Engineer: The target is the Ubiquitin Mut7-C domain-containing protein from a Deltaproteobacteria bacterium.

Target sequence: MGENKAPLRLILGGKLTTYHPDAKRGAVEVDLETPTRVDSLLKGLGIPVKEARVLMLNHKKAFLNSIVRPGDRLGIFPPELAFNLYVALELAHNDEECAGES

Starting minibinder: SKMKRVLKKIMKFLIKMFMLVLESGADEKEVNELIKEAVNLIKNEPDSPEFGKRIISVANRAGRLLSGEGRREFKRTFRRLLRLIRRYERLQAQ

Folding the sequences together gives this model.
């Protein structure tokens, strides 16, 4: 039956491109039938959780329990790329909320 | 503070732009260097009189790496970044 849902757009950073045949060319399309947890998606792709240092969903920080839906954009970045991105995400999100003064 | 809130939004828009560039298949090393430069500016030089100009330069160089799909969304995000930078510069002048 024809699918009427948009695919997930997936970016695999660094050496994580080895987990999908076309990933070196940028975002790859992955079919999702139902909303799926990030950790379940990683398992299905064969990506160890420890290699998925930074997760991004629709350009915002994501977590292992985040829900991915058809049409979403998901980025998964390994430790060697993730340091600068992690620091950028921290500067964008976190210390001001905890301090409550920004 | 209002300046810190604007600075946070500037980084959010830069992150969106970097991700669009990566989605287009750009060289990760080049994008990573731009991320590193943006982090350095926001973390270590937010009070520099050249801050706005240097952030715009980073965003422009990211745009030169973008190919194909995503140019429309990148351009929209860049226009919003420019408004944030003008607001930041006004706050710096006070």

Analyst: Every structure and binding outcome here is predicted, not measured.

Engineer: The first design combines L22T and E28N. Binder L22, in helix 1, rests on target F77, while E28, in helix 2, touches target G13 and hydrogen-bonds to the G14 backbone. What happens?

Analyst: Predicted affinity falls, so the starting design remains the current lead. T22 only grazes target I11 and F77, and N28 meets target L81 without the hydrogen bond. Either reduced hydrophobic contact or the missing bond could be responsible.

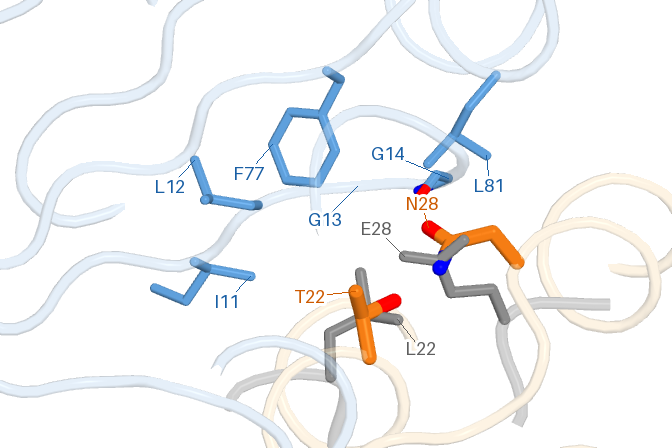
L22T and E28N near target I11, G13, G14, F77 and L81, with old side chains gray, new ones orange and target residues blue. In every panel, a dashed line is a polar contact in that particular model; the discussion ignores those that don't recur across predictions.

Engineer: What about E50A, in helix 3, where the glutamate has no consistent target contact?

Analyst: It is predicted to be neutral and is not kept. Alanine makes no steady contact either, so this charge seems dispensable.

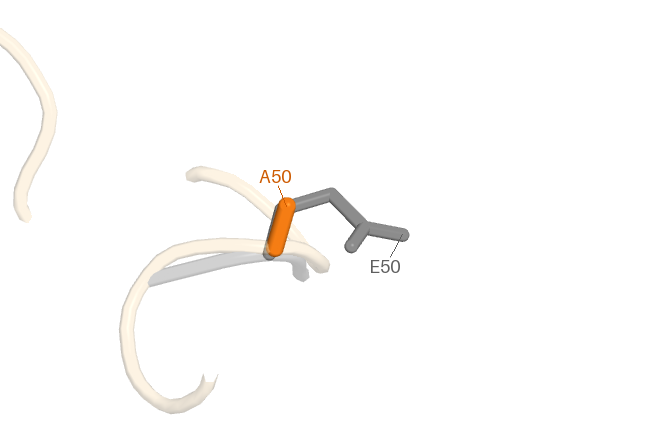
E50A, with no target residue close enough to draw.

Engineer: G52K is also in helix 3, at a glycine with no lasting target contact. How does it fare?

Analyst: It is predicted to bind better and becomes the current lead. K52 stays off the interface, but binder K43 now touches target L91. Lysine favors helices more than glycine does, so it may help indirectly by steadying the fold.

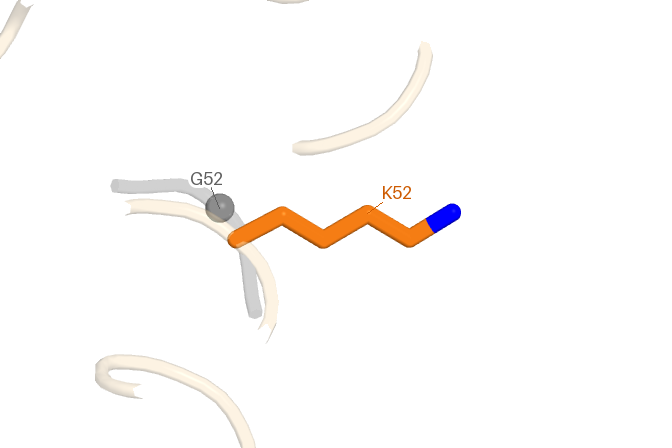
G52K, with no target residue nearby.

Engineer: Next is E23K, in helix 1. The glutamate touches target I11, A27 and R73, forms a salt bridge with R73, and hydrogen-bonds to H59 and, backbone to backbone, to A27.

Analyst: Predicted binding is greatly reduced, and E23 stays. The binder can no longer be placed reliably on the target. A positive charge beside target R73 plausibly turns attraction into repulsion.

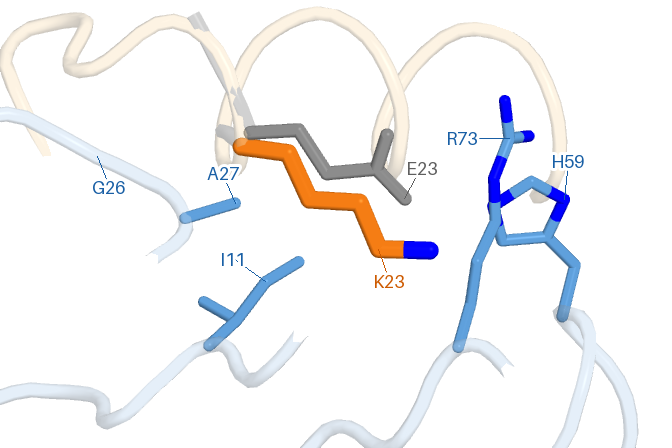
E23K laid onto the earlier design's pose, near target I11, A27, H59 and R73.

Engineer: And K12L? In the current lead, this helix 1 lysine sits near another positive charge, target K60.

Analyst: Predicted binding is essentially unchanged, so it is not adopted. L12 brushes target H59 and A92, and binder E23 gains a salt bridge with target R9. Removing the like-charge pairing apparently offers little.

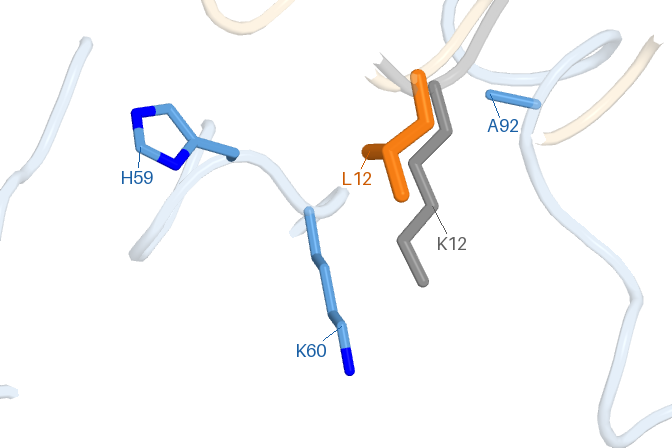
K12L beside target H59, K60 and A92.

Engineer: What does K12M do to that same lysine near target K60?

Analyst: It too is predicted to be neutral, and K12 stays. Methionine lightly touches target A92, while binder N32 loses contact with target L81. Position 12 seems tolerant, perhaps because neither replacement engages the target closely.

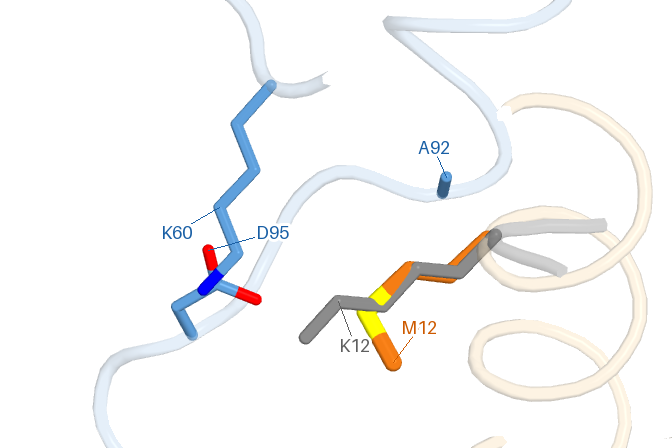
K12M with target K60, A92 and D95.

Engineer: Now L22M with I35F. Binder L22 lies against target F77, and I35, in helix 2, against target N84 and L85.

Analyst: Predicted affinity falls sharply, and both are dropped. No dependable binding arrangement emerges. The phenylalanine ring might crowd the target helix, but its effect cannot be separated from the methionine's.

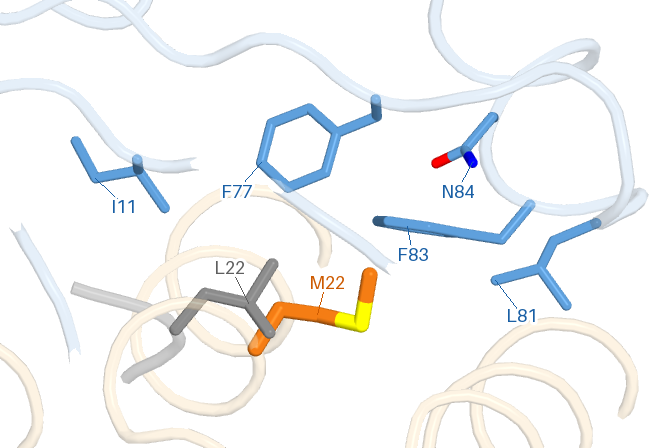
L22M near target I11, F77, L81 and N84.

Engineer: How about I15M? This helix 1 isoleucine sits against target A88 and L89.

Analyst: The design is predicted to bind far worse, so I15 stays. M15 keeps both contacts and adds target M56. Binder E23 gains a salt bridge with target R9 but loses its hydrogen bond to H59, and binder N32 leaves target L81. The longer, unbranched side chain may shift how the helices sit, though the contacts hardly explain so large a loss.

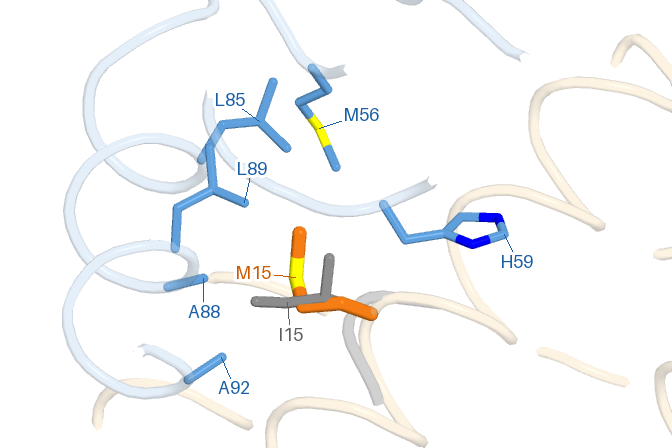
I15M among target M56, L85, A88 and L89.

Engineer: K43V changes the helix 2 lysine that touches target L91. What follows?

Analyst: Predicted affinity decreases, and the lysine is retained. Valine still reaches target L91, so the contacts give no clear explanation. Its lower helix propensity is one possibility.

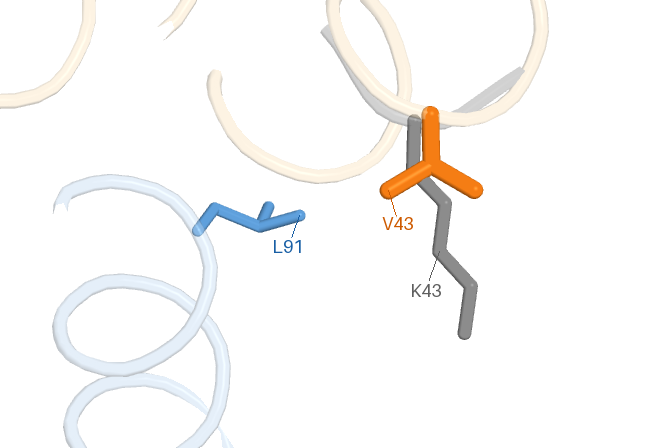
K43V next to target L91.

Engineer: Then M17I and L22F, both in helix 1. M17 has no regular target contact, and L22 meets target F77.

Analyst: Predicted affinity rises, and both join G52K in the current lead. I17 remains off the interface, while F22 nestles against target I11 as well as F77. The larger ring probably covers this hydrophobic patch better, although a contribution from M17I cannot be excluded.

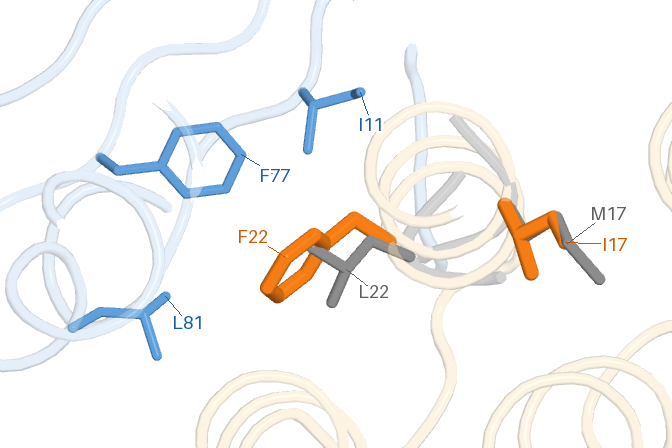
M17I and L22F, with target I11, F77 and L81.

Engineer: What of M3R, early in helix 1, where methionine makes no stable target contact?

Analyst: Predicted binding is about the same, so it is left out. Arginine finds no steady partner either. Binder L20 gains contact with target H59, and binder E23 loses its salt bridge to target R9, with no evident net effect.

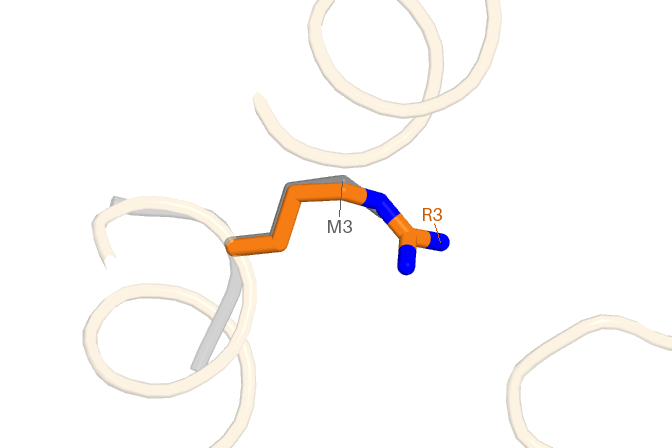
M3R, with no target residue within drawing range.

Engineer: K36E reverses the charge of a helix 2 residue lying against target N84. Does that matter?

Analyst: The mutation is predicted to be neutral and is not carried forward. E36 still touches target N84, which gains a backbone hydrogen bond with binder N32. Asparagine is uncharged, which may explain why either charge serves.

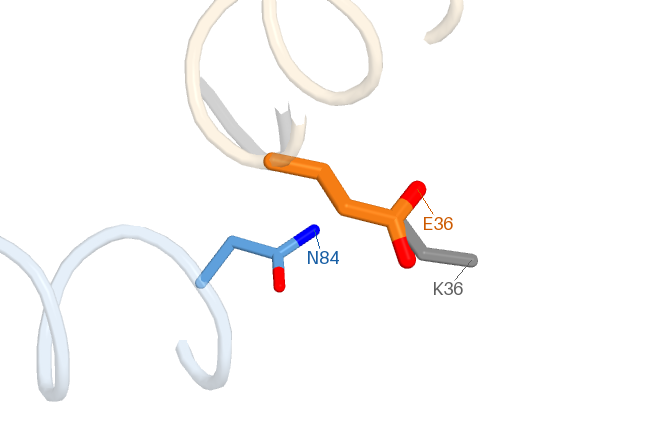
K36E beside target N84.

Engineer: Consider L20Y with E28Y. L20, in helix 1, only skims target H59 and R73. Binder E28 touches target G13 and L81 and hydrogen-bonds to the G14 backbone.

Analyst: This pair is predicted to be deleterious, and the current lead stands. Y20 rests on target H59 and Y28 on target G14 and L81, but the hydrogen bond disappears, and binder K12 loses target A92. As with E28N, losing the carboxylate's bond may be the cause, but neither design isolates it.

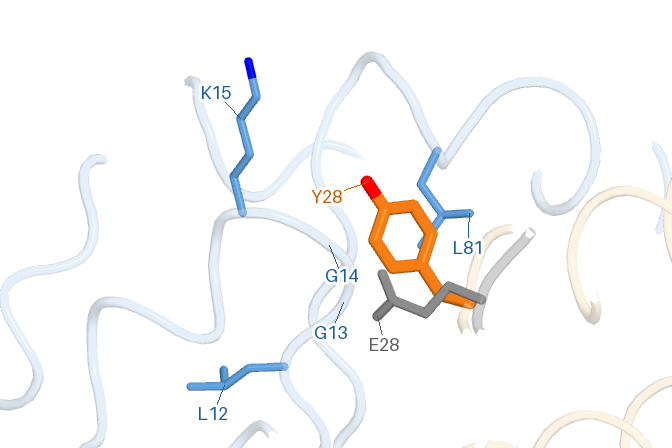
E28Y near target G13, G14, K15 and L81.

Engineer: What about E23F? The glutamate now forms salt bridges with target R9 and R73, alongside its contacts with I11, A27 and H59.

Analyst: Predicted affinity decreases steeply, and the mutation is discarded. The modelled complex is too uncertain to read contacts from. Phenylalanine can supply neither salt bridges nor side-chain hydrogen bonds, which this site probably needs.

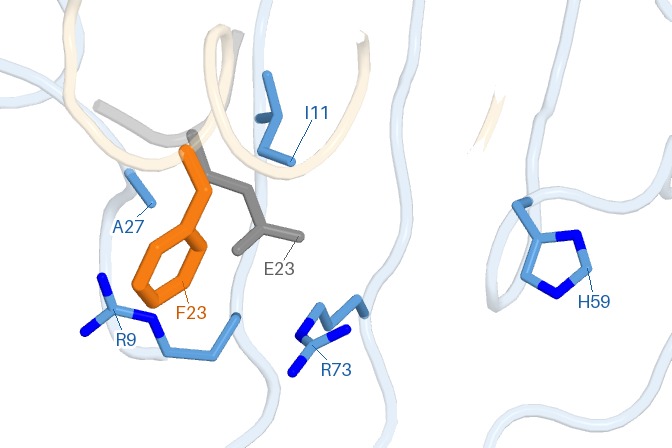
E23F among target R9, I11, A27, H59 and R73.

Engineer: Another design pairs K8N with E23Q. K8, in helix 1, touches target A92 and hydrogen-bonds to the H93 backbone. Binder E23 holds that same network around target R9, H59 and R73.

Analyst: It is predicted to bind much worse, so neither is kept. Its position on the target is unresolved. Glutamine has glutamate's size without its charge, which again suggests that the charge matters, though K8N may share the blame.

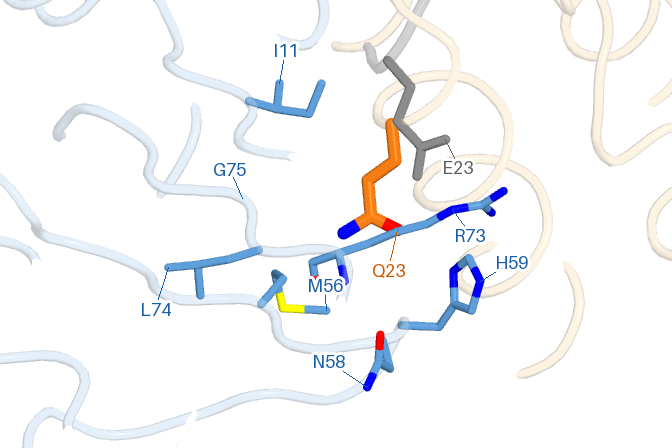
E23Q near target I11, M56, H59 and R73.

Engineer: And M11I with N32F? M11, in helix 1, contacts target A88, L91 and A92. N32, in helix 2, touches target L81 and hydrogen-bonds to N84.

Analyst: Predicted binding is severely reduced, and both are set aside. There is no trustworthy docked structure. Branched isoleucine may fit poorly where methionine lay, or phenylalanine may add too much bulk while removing a hydrogen bond.

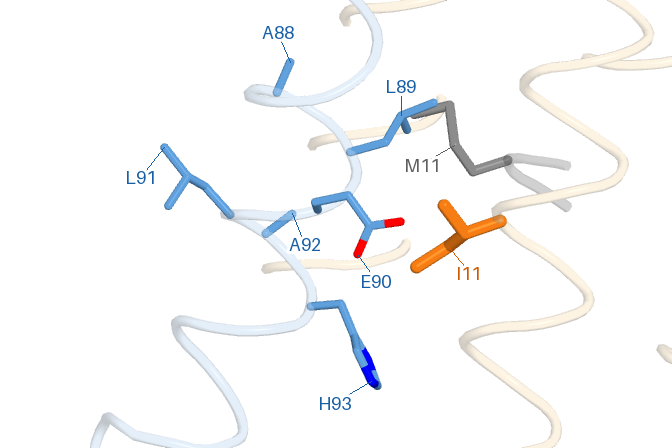
M11I alongside target A88, L89, L91 and A92.

Engineer: How do F22Y and E23D fare together? Binder F22 covers target I11 and F77, while binder E23 bridges target R9 and R73 and bonds to A27 and H59.

Analyst: Predicted affinity falls a long way, leaving the current lead in place. Y22 retains only target F77, and D23 only target R73, salt bridge included. Binder M19 also loses target F77, and binder E73, in helix 4, loses its salt bridge with target R73. Aspartate may be too short to span the network, and tyrosine's hydroxyl may suit the hydrophobic patch poorly.

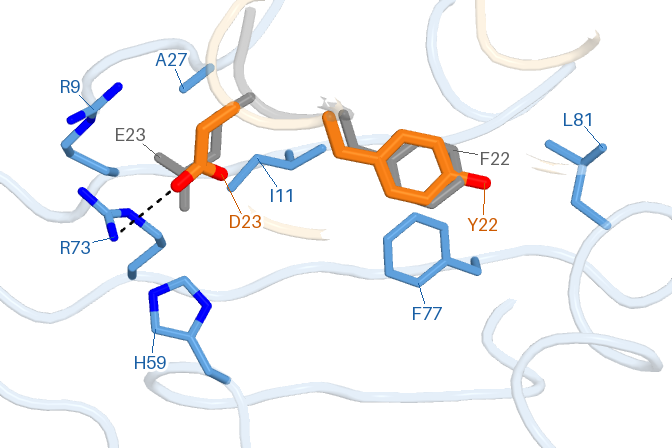
F22Y and E23D with target R9, I11, H59, R73 and F77.

Engineer: E28D shortens the glutamate that touches target G13 and L81 and bonds to the G14 backbone. What is the result?

Analyst: Predicted binding is effectively unchanged, and E28 stays. Aspartate gives up target G13 but preserves the L81 contact and the G14 hydrogen bond. That suggests the bond matters more here than side-chain length.

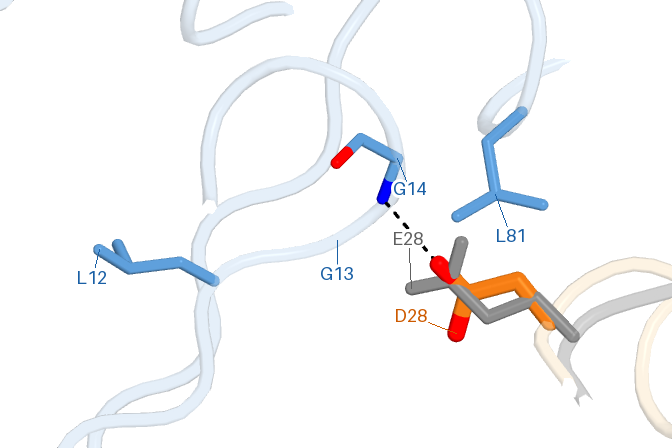
E28D beside target G13, G14 and L81.

Engineer: What does I35P do? In the current lead, this helix 2 isoleucine rests against target N84.

Analyst: It is predicted to be strongly deleterious and is not adopted. P35 touches target N84 and L85, while binder K12 gains target H93 and binder F22 gains target L85. However, binder M19 and E28 lose target L85 and L81 respectively, and binder E23 loses its bond to target H59. Proline lacks a backbone amide hydrogen, so it probably distorts the helix and shifts the interface.

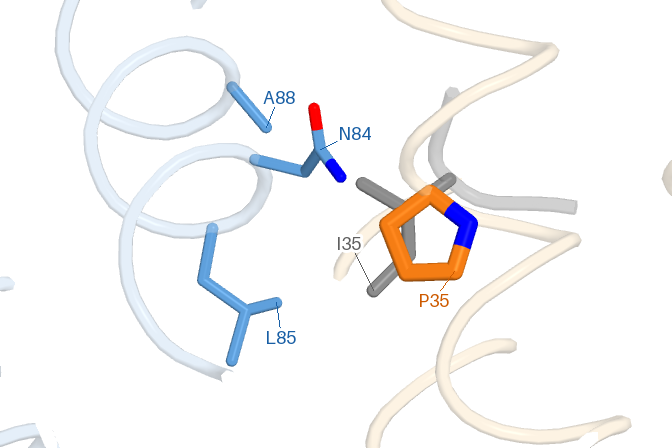
I35P near target N84, L85 and A88.

Engineer: Which design comes out best overall?

Analyst: The one carrying M17I, L22F and G52K. It is predicted to bind far better than the start, with a confidently modelled interface.

Final sequence: SKMKRVLKKIMKFLIKIFMLVFESGADEKEVNELIKEAVNLIKNEPDSPEFKKRIISVANRAGRLLSGEGRREFKRTFRRLLRLIRRYERLQAQ

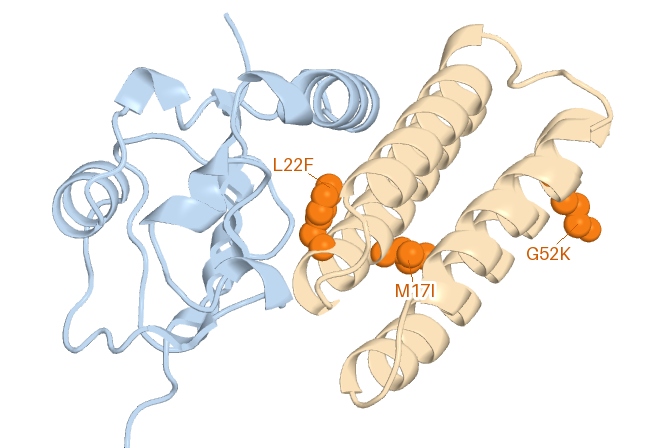
The final complex, with the target pale blue, the binder pale orange and the side chains changed by M17I, L22F and G52K as orange spheres.

Engineer: So what does this target want from a binder?

Analyst: The predictions favor glutamate at binder position 23, with the charge and reach to engage target R9, R73 and H59. Every design replacing it is predicted to bind far worse. They also favor a hydrophobic face on helix 1: F22 against target I11 and F77, branched I15 against target A88 and L89, and M11 against target A88, L91 and A92. Binder M19 completes that face against target M56, H59, F77 and L85, though it is never varied.

On helix 2, the favored pattern is glutamate or aspartate at 28 for the target G14 backbone, N32 and I35 against target N84, and lysine over valine at 43 beside target L91. Away from the interface, lysine is preferred to glycine at 52. The preferences at 11, 22 and 32 are less certain because they rest on paired mutations, while positions 3, 12, 36 and 50 tolerate the changes tried.

The predictions argue against methionine at 15, proline at 35 and removing the negative charge at 23, and more tentatively against shortening that glutamate or giving up the hydrogen bond at 28.